Researcher: The binder, an antibody Fv, covers a mostly helical surface where hydrophobic side chains lie among acidic and polar ones. That surface belongs to an RNA polymerase sigma-70 region 2 domain-containing protein from Eubacteriales.

Target sequence: MLKEKVARAIRQLKKGKTEYFDEIYDLTRASVYYVIHGVLKDNYLVEDAMQETYVAFLNSIAKIDDEQNPLSYLLQIAKNKALDEARRMTRAAGANIDDVEIATSDVTVSDLPLLEHARQNLSDDEFRILELTTIYGYRRVEVAKMLGEPISTINWKYNKIIKKVKTFYGEVYNEK

Starting Fv: VH: QVQLQQSGAELVKPGASVKLSCKASGYTFTSYIMNWVRQRPEQGLEWIGWINPFYGNTQYNEKFKGKATLTTDTSSSTAYMQLSRLTSEDSAVYFCARDRFLFSMAYWGQGTLVTVSA VL: DIVMTQSPATLSVTPGDRVSLSCRASQSVDLLVHWYQQKSHESPRLLIKYAKLLQSGIPSRFSGSGSGSDFTLSINSVEPEDVGVYYCQNSKGQRFTFGAGTKLELK

Predicted complex (target, then binder):
């Protein structure tokens, strides 16, 4: 699973095997980008916030608990960096900023149109299950606990969601 | 494996324009920023700019604004750089380089020699 | 723009020497410095990213250190194939600048 792959790579990075940072980046960059883009719409600011996110992650690597969900930790850094930038822009412009429900994923940058399509075409309930399983990397049993629903219900919903997402893939990338 | 294949050498006259290409393979083209770097004879490296193939947004070194124009064709996984109003100062090797990790350039094309001569 | 100052301009070495190449940024760039090696008639090769992280496939005799504005590339025991020019590059603010390079040559 994504969170397990990230945790393993972080353990190796803590041991000084610096090539595992590349693996962490490859596994997480789409999710980090998605979280930041959900807050900052200016692509130049998104790229800056991504850079700051991974720098902050590297500066804190020794403190990261690789036995907890370290992907969630990285995504929290990303959200905080994006919100900090949005607040600076709001003060300068005098505008209000809506709270943005974050959505992160193990997808590449090229999968962002698919994720946005899913957000618009799934119910809030369905999208939250997709987000928790596919983006945040939780197991379905963990999602059942988090949402207070039976595991059988989550399994049924998950299977239905995945079928819908396969349809979205054709609509976003191939019309025919 | 990641490969960046650049177009062949160009010999051009002052005042002309040239369009250089960088064909990418072995990865999802739209997932990575493409950089362009100049190296004049016996000189160091100069960053020209980058383009994000997914969004089409760009960033340029101020020195190259108005000189270089970056574009991509996602259907052919090819990045382009047009250099305009060429002078002898533009004679150089031009590299494309793929961003590996937030603007660290892990993969480089072989370079394209541009010679501007009267 | 951020100016990257490399020193020395040229370093003459004997195989087996331990060497250090300096790169100074005109303002703080945190860890946003990357190191490249360019051999004669070749494309540059990424050695170190984010000041300290060794690129995959690069020999372990190469290492990087520093943060903020003062950075060092170290070669623990120079080998003849290490001859070339070494560049540092800052990436802060999505605007890049390269240092002028340090030429490493054999005595």
């Amino acid at each position: 699973m994504l969170k397990e792959k990230v945790a393993r790579a972080i353990r190796q990075l803590k041991k000084g095997k610096t090539e595992y940072f590349d693996e962490i980046y490859d596994l997480t960059r789409a999710s980090v980008y998605y979280v930041i883009h959900g807050v900052l719409k200016d692509n130049y600011l998104v790229e800056d916030a991504m850079q700051e996110t991974y720098v902050a992650f590297l500066n804190s690597i020794a403190k990261i608990d690789d036995e907890q969900n370290p992907l969630s930790y990285l995504l929290q850094i990303a959200k905080n960096k994006a919100l900090d930038e949005a607040r600076r822009m709001t003060r300068a412009a005098g505008a209000n900023i809506d709270d943005v429900e974050i959505a992160t994923s193990d997808v590449t940058v090229s999968d962002l149109p698919l994720l946005e399509h899913a957000r618009q075409n799934l119910s809030d309930d369905e999208f939250r299950i997709l987000e928790l399983t596919t983006i945040y990397g939780y197991r379905r049993v963990e999602v059942a606990k988090m949402l207070g629903e039976p595991i059988s219900t989550i399994n049924w919903k998950y299977n239905k969601i995945i079928k819908k997402v396969k349809t979205f893939y054709g609509e976003v990338y191939n019309e025919k | 494996q990641v490969q960046l294949q650049q177009s062949g050498a160009e010999l051009v006259k002052p005042g002309a324009s040239v369009k250089l290409s960088c064909k990418a393979s072995g990865y999802t083209f739209t997932s990575y920023i493409m950089n362009w770097v100049r190296q004049r004879p016996e000189q160091g490296l100069e960053w020209i700019g980058w383009i994000n193939p997914f969004y089409g947004n760009t960033q340029y070194n101020e020195k190259f604004k108005g000189k270089a124009t970056l574009t991509t064709d996602t259907s052919s996984s090819t990045a382009y750089m047009q250099l305009s109003r060429l002078t002898s100062e533009d004679s150089a090797v031009y590299f494309c380089a793929r961003d590996r990790f937030l603007f660290s350039m892990a993969y480089w094309g072989q370079g394209t020699l541009v010679t501007v001569s009267a | 723009d951020i100016v990257m100052t490399q020193s020395p301009a040229t370093l003459s070495v004997t195989p087996g020497d331990r060497v250090s190449l300096s790169c100074r940024a005109s303002q703080s760039v945190d860890l946003l410095v990357h190191w490249y090696q360019q051999k004669s008639h070749e494309s540059p090769r990424l050695l170190i990213k984010y000041a300290k992280l060794l690129q995959s496939g690069i020999p372990s005799r190469f290492s990087g250190s520093g943060s903020g504005s003062d950075f060092t590339l170290s070669i623990n025991s120079v080998e003849p194939e290490d001859v070339g020019v070494y560049y540092c590059q800052n990436s802060k603010g999505q605007r890049f600048t390269f240092g002028a390079g340090t030429k490493l040559e054999l005595k």

Modeller: All structures and outcomes here are predicted rather than measured, so real binding may differ. HC and LC mark the binder's heavy and light chains, each numbered sequentially. Each variant is built on and compared with the reference, the best design so far.

Researcher: Is the LC Lys49 to Asn variant going to bind the target worse?

Modeller: Yes, it is predicted to bind worse. This framework lysine forms a salt bridge with target Asp22, which a shorter, neutral asparagine cannot make. That loss is a plausible cause, though the variant's pose is uncertain.

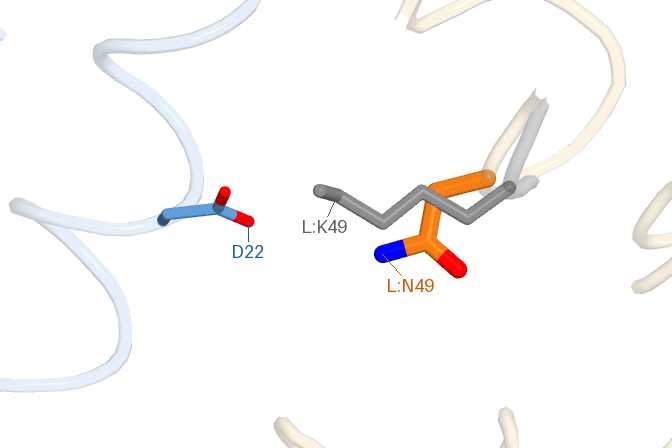
LC Lys49 to Asn, overlaid on the reference pose beside target Asp22, with the old side chain gray, the new orange and target residues blue. In every panel, a dashed line is a polar contact in that particular model; the text counts only contacts that most of the models share.

Researcher: How do LC Tyr50 to Pro and Leu53 to Val change affinity?

Modeller: They are expected to lower it. In CDR-L2, Tyr50 rests against target Val55 and Leu58, and Leu53 against target Thr18, Phe21 and Leu58. Smaller replacements may cover this largely hydrophobic patch poorly, but no reliable pose confirms that.

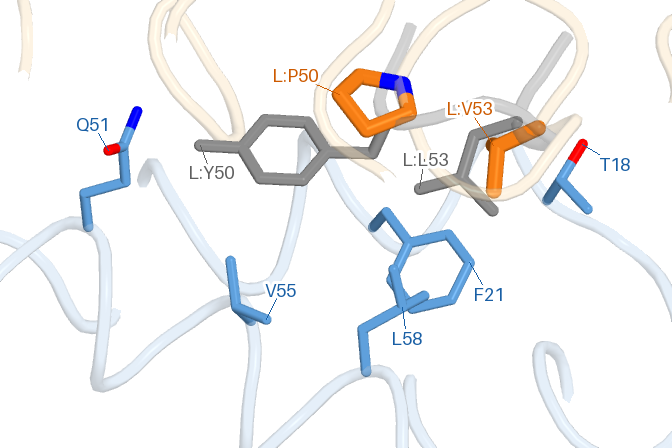
LC Tyr50 to Pro and Leu53 to Val near target Phe21, Val55 and Leu58.

Researcher: Will HC Leu102 to Asp with LC Leu54 to Ile let the binder engage more strongly?

Modeller: No, less strongly, by prediction. HC Leu102 in CDR-H3 nestles against target Tyr25, Met50 and Gln51, while LC Leu54 in CDR-L2 hydrogen-bonds through its backbone to target Thr18. Burying a charge seems the likelier problem, but the mutations come together and their new contacts are unclear.

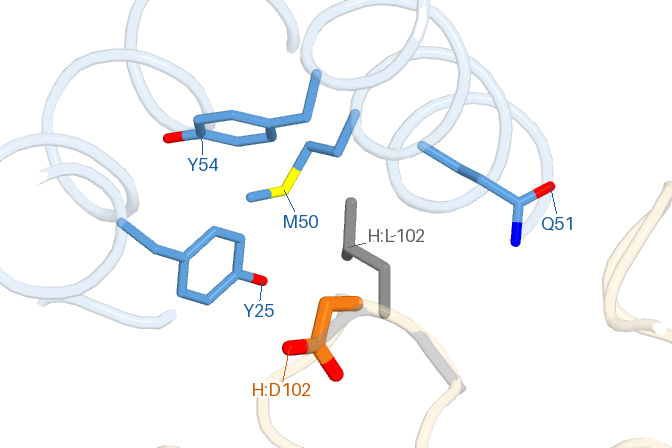
HC Leu102 to Asp among target Tyr25, Met50, Gln51 and Tyr54.

Researcher: Explain what HC Asn57 to Tyr does to binding.

Modeller: It leaves predicted binding about unchanged, so Asn stays. This CDR-H2 position touches target Tyr44, and the larger ring also reaches target Asn43. Meanwhile LC Gln94 loses its hydrogen bond to target Asp48, perhaps offsetting the gain.

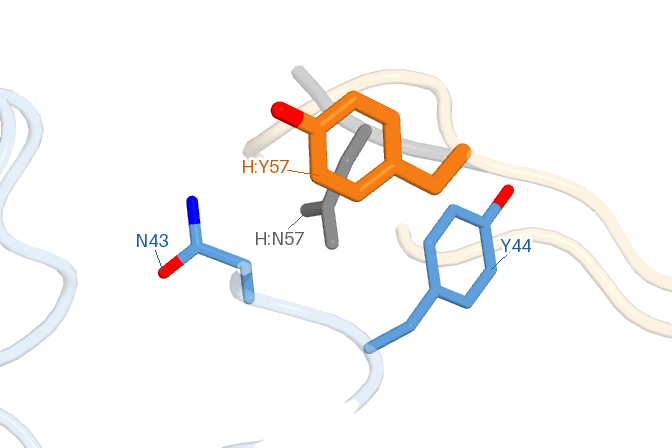
HC Asn57 to Tyr beside target Asn43 and Tyr44.

Researcher: Is the variant with HC Phe54 to Met and Phe101 to Leu going to bind worse?

Modeller: No, about equally as modelled, and neither mutation is kept. In CDR-H3, Leu101 preserves the packing against target Phe21 and Tyr25, suggesting that an aromatic ring is optional there. In CDR-H2, Met54 gives up the contact with target Pro113, and the LC Gln94 bond to target Asp48 disappears again.

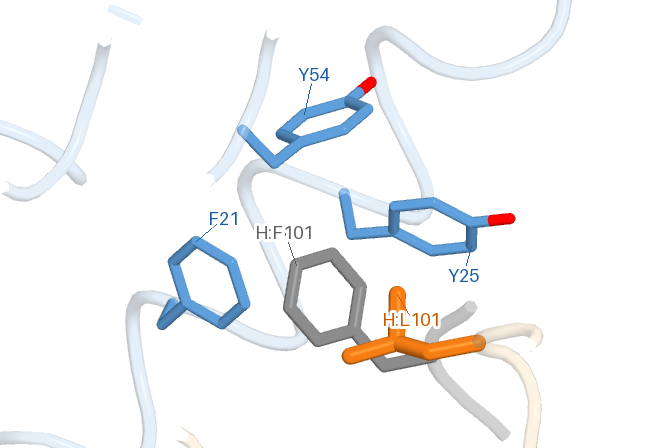
HC Phe101 to Leu near target Phe21, Tyr25 and Tyr54.

Researcher: How do HC Tyr55 to Asn and LC Gln94 to Ala change affinity?

Modeller: They raise predicted affinity greatly, making this the new reference. In CDR-H2, Asn55 sheds tyrosine's packing against target Tyr33 and Asn43, but keeps the hydrogen bond to Tyr33 and adds one to target Glu47. In CDR-L3, Ala94 drops glutamine's contacts with target Tyr44 and Glu47, yet still touches target Asp48, now bonding through its backbone.

Nearby, HC Trp50 moves from target Tyr44 to Glu47, and HC Phe54 meets target Tyr33. Smaller side chains may let these loops settle better, though neither mutation can be credited alone.

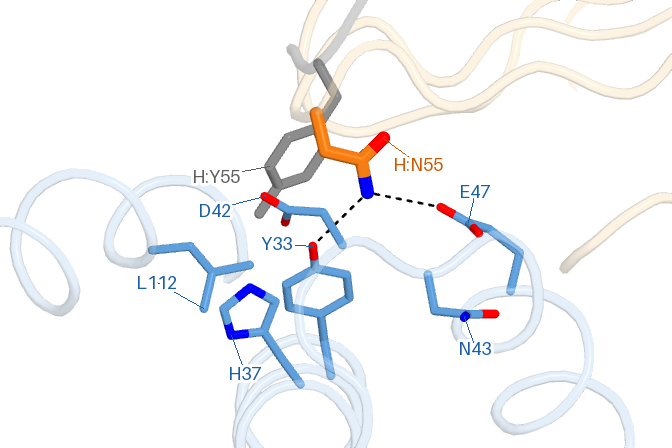
HC Tyr55 to Asn near target Tyr33, Asn43 and Glu47.

Researcher: Will LC Ser91 to Arg let the binder engage more strongly?

Modeller: No, the prediction is far weaker binding. This CDR-L3 serine hydrogen-bonds to target Gln51 through both backbone and side chain. Arginine is probably too bulky for that arrangement, although the variant cannot be placed with confidence.

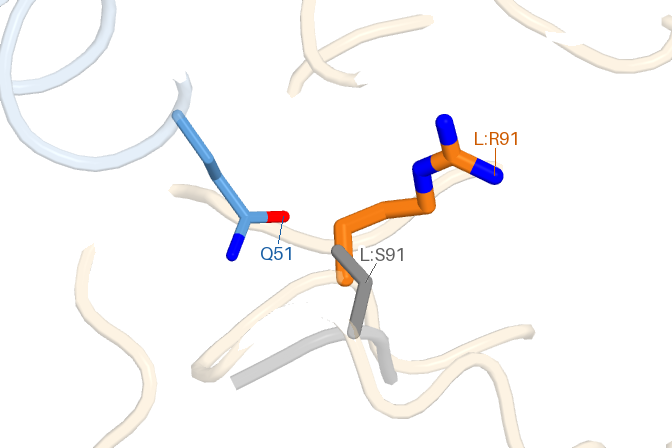
LC Ser91 to Arg, overlaid on the reference pose beside target Gln51.

Researcher: Explain what LC Lys49 to Arg and Leu54 to Val do to binding.

Modeller: They leave computed binding much the same, and the reference stands. Arg49 retains the salt bridge to target Asp22, so either positive side chain seems to serve. LC position 54 only grazes target Thr18 before and after, and HC Phe54 loses contact with target Leu112.

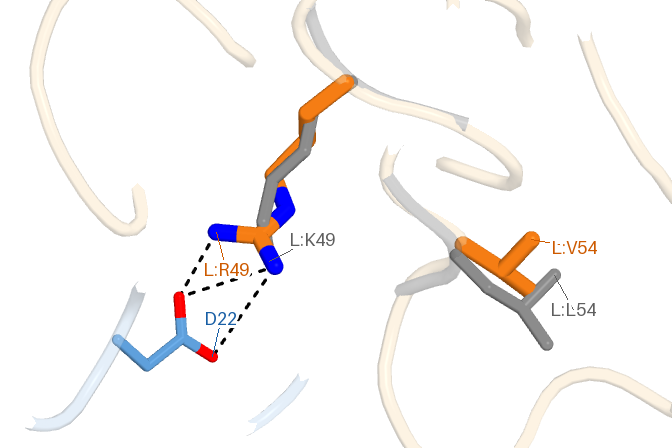
LC Lys49 to Arg and Leu54 to Val with target Asp22, the reference overlaid on the variant's pose.

Researcher: Is the HC Arg100 to Leu variant going to bind worse?

Modeller: Yes, far worse in the prediction. This CDR-H3 arginine lies against target Asp22 and forms a salt bridge with target Asp26, whereas leucine merely brushes target Asp22 and Tyr25. HC Tyr32 picks up a hydrogen bond to Asp26, but CDR-L1 loses packing against target Val55 and Leu58. The acidic patch appears to want a positive partner.

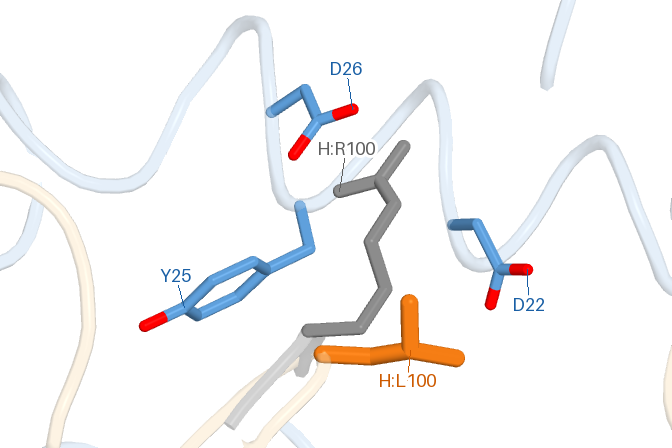
HC Arg100 to Leu facing target Asp22, Tyr25 and Asp26.

Researcher: How do HC Ser31 to Asp and LC Leu32 to Gly change affinity?

Modeller: They are expected to raise it, and both enter the reference. In CDR-H1, Ser31 offers target Arg29 a backbone hydrogen bond, while Asp31 packs against it and forms a salt bridge. In CDR-L1, Gly32 surrenders leucine's contacts with target Gln51 and Val55, but LC Tyr50 now touches and hydrogen-bonds to Gln51. The charge pair, the freed space or both could be responsible.

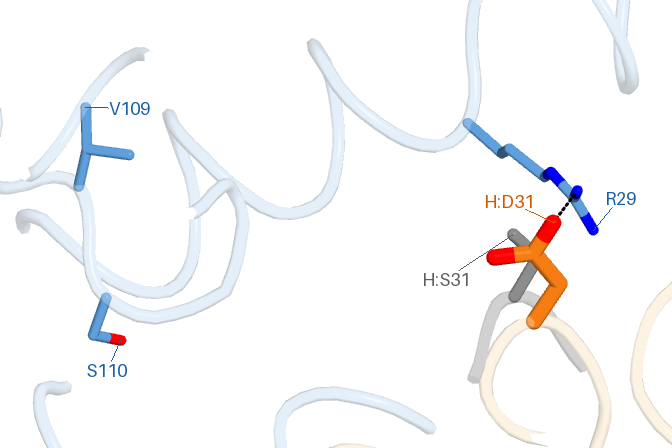
HC Ser31 to Asp near target Arg29, Val109 and Ser110.

Researcher: Will HC Asp31 to Gln with LC Ser91 to His let the binder engage more strongly?

Modeller: No, far less strongly as modelled. Glutamine removes the charge that pairs with target Arg29, and histidine puts a ring where serine bonds to target Gln51. Either could hurt, and there is no dependable structure to show how.

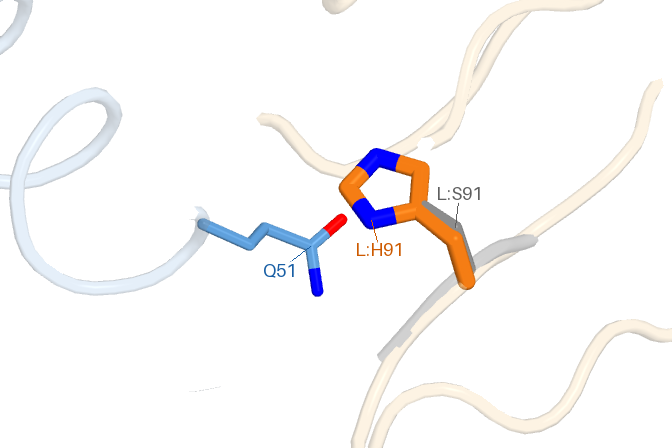
LC Ser91 to His, overlaid on the reference pose beside target Gln51.

Researcher: Explain what LC Asp30 to His and Leu53 to Gln do to binding.

Modeller: They severely impair predicted binding. Asp30 in CDR-L1 touches target Val55 and hydrogen-bonds to target Asn59. Histidine may disrupt that, while polar glutamine may suit target Phe21 and Leu58 less well than Leu53 does. The variant's own contacts remain unresolved.

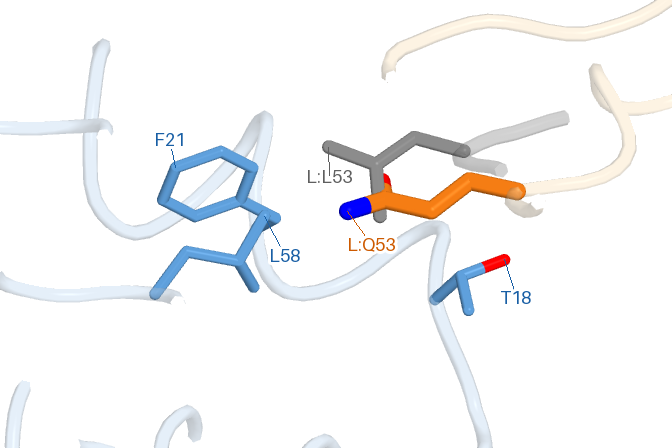
LC Leu53 to Gln near target Thr18, Phe21 and Leu58.

Researcher: Is the variant with LC Lys49 to His and Ser91 to Thr going to bind worse?

Modeller: Yes, it is computed to bind far worse. Histidine is mostly neutral, a poor substitute for lysine opposite target Asp22, and threonine's extra methyl might crowd target Gln51. With an uncertain pose and paired mutations, the blame cannot be divided.

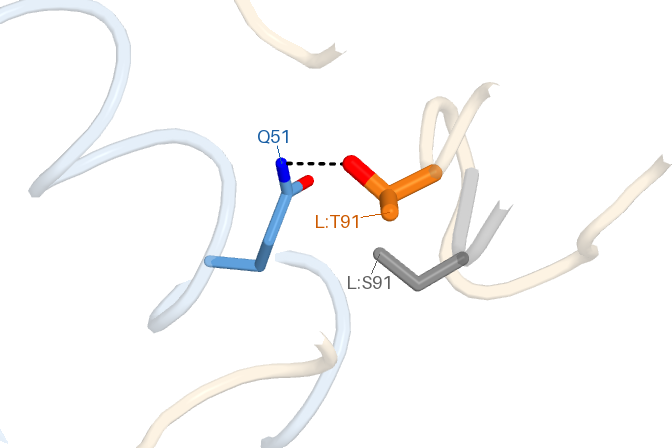
LC Ser91 to Thr beside target Gln51.

Researcher: How does HC Leu102 to Phe change affinity?

Modeller: It lowers predicted affinity sharply. The ring meets target Phe21 and Tyr54 instead of leucine's partners, Tyr25, Met50 and Gln51. HC Tyr32, Ile33 and Phe101 also lose packing, against target Arg29, Glu47 and Tyr54 respectively. Shape seems to matter here as well as hydrophobicity.

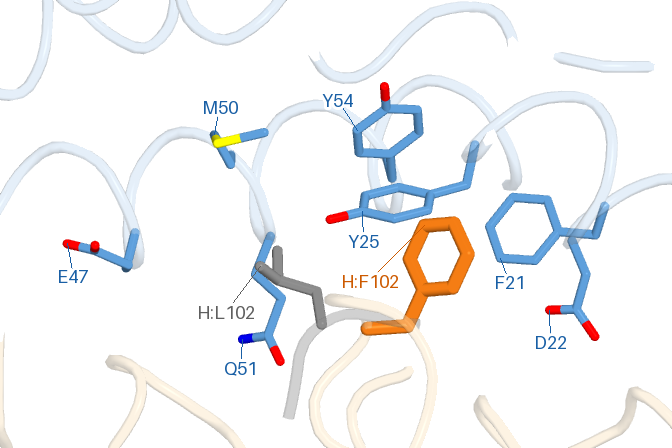
HC Leu102 to Phe among target Phe21, Tyr25, Met50, Gln51 and Tyr54.

Researcher: Will HC Phe101 to Pro let the binder engage more strongly?

Modeller: Yes, more strongly by prediction, and proline joins the reference. It keeps the contacts with target Phe21 and Tyr25 while releasing target Tyr54. HC Tyr32 trades target Arg29 for Tyr25 and a hydrogen bond to Asp26, and LC Tyr50 gains target Phe21 but loses its bond to Gln51. Since the earlier variant carrying leucine here makes little difference, proline may help by constraining the loop rather than simply by being smaller.

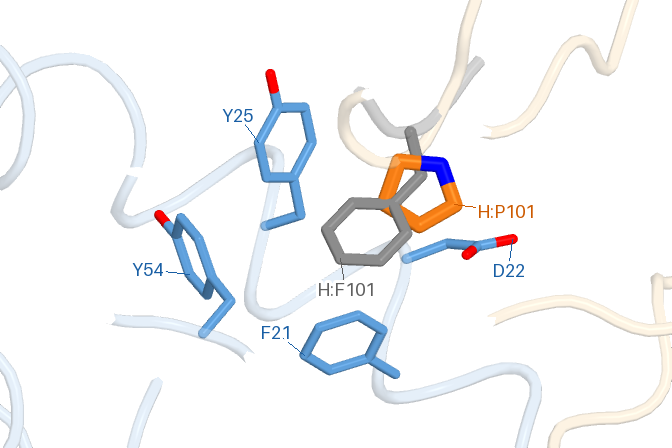
HC Phe101 to Pro near target Phe21, Asp22, Tyr25 and Tyr54.

Researcher: Explain what LC Lys49 to Asn and Leu53 to Phe do to binding.

Modeller: They greatly impair modelled binding. Asn49 loses the salt bridge to target Asp22, and Phe53 keeps target Thr18 and Leu58 but exchanges Phe21 for Leu13. The binder shifts, breaking the LC Asp30 bond to target Asn59 and the LC Lys92 salt bridge to target Glu52. Asn49 alone is unfavorable in the starting design, so the ring's share is unclear.

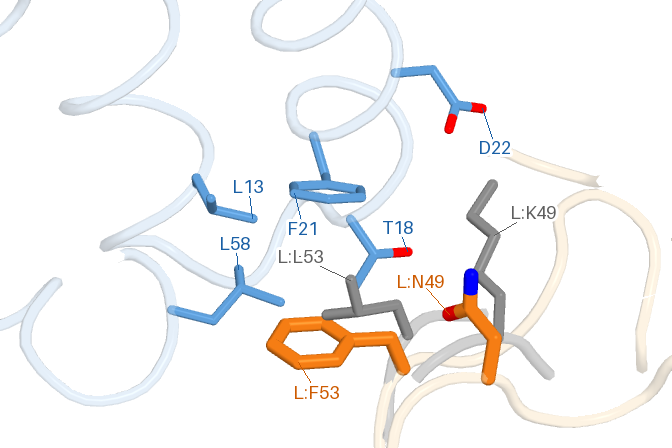
LC Lys49 to Asn and Leu53 to Phe near target Leu13, Phe21, Asp22 and Leu58.

Researcher: Which design is best overall?

Modeller: The one carrying HC Ser31 to Asp, Tyr55 to Asn and Phe101 to Pro, with LC Leu32 to Gly and Gln94 to Ala. It is predicted to bind far better than the start, with a confidently modelled interface.

Final Fv: VH: QVQLQQSGAELVKPGASVKLSCKASGYTFTDYIMNWVRQRPEQGLEWIGWINPFNGNTQYNEKFKGKATLTTDTSSSTAYMQLSRLTSEDSAVYFCARDRPLFSMAYWGQGTLVTVSA VL: DIVMTQSPATLSVTPGDRVSLSCRASQSVDLGVHWYQQKSHESPRLLIKYAKLLQSGIPSRFSGSGSGSDFTLSINSVEPEDVGVYYCQNSKGARFTFGAGTKLELK

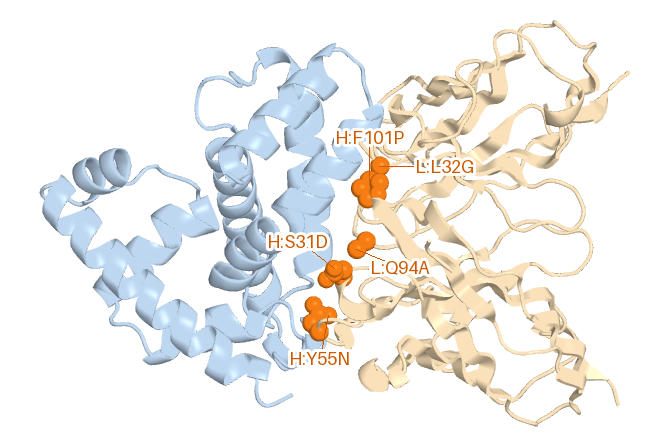
The final complex, with the target pale blue, the binder pale orange and side chains that differ from the start as orange spheres.

Researcher: What does this target want from a binder?

Modeller: The predictions favor complementary charges: HC Arg100 facing target Asp22 and Asp26, Lys or Arg at LC position 49 facing Asp22, and probably HC Asp31 facing target Arg29. They favor compact hydrophobic side chains, HC Pro101 and Leu102, over target Phe21, Tyr25 and Met50, with LC Tyr50 and Leu53 covering the patch around target Leu58.

Small hydrogen-bonding residues appear to suit the polar sites, with HC Asn55 at target Tyr33 and Glu47, and LC Ser91 at target Gln51. Like HC Asp31 and Asn55, the small LC Gly32 and Ala94 are supported only by paired mutations. The predictions argue against neutralizing HC Arg100 or LC Lys49, enlarging LC Ser91, and putting an aromatic ring, or probably a charge, in place of HC Leu102.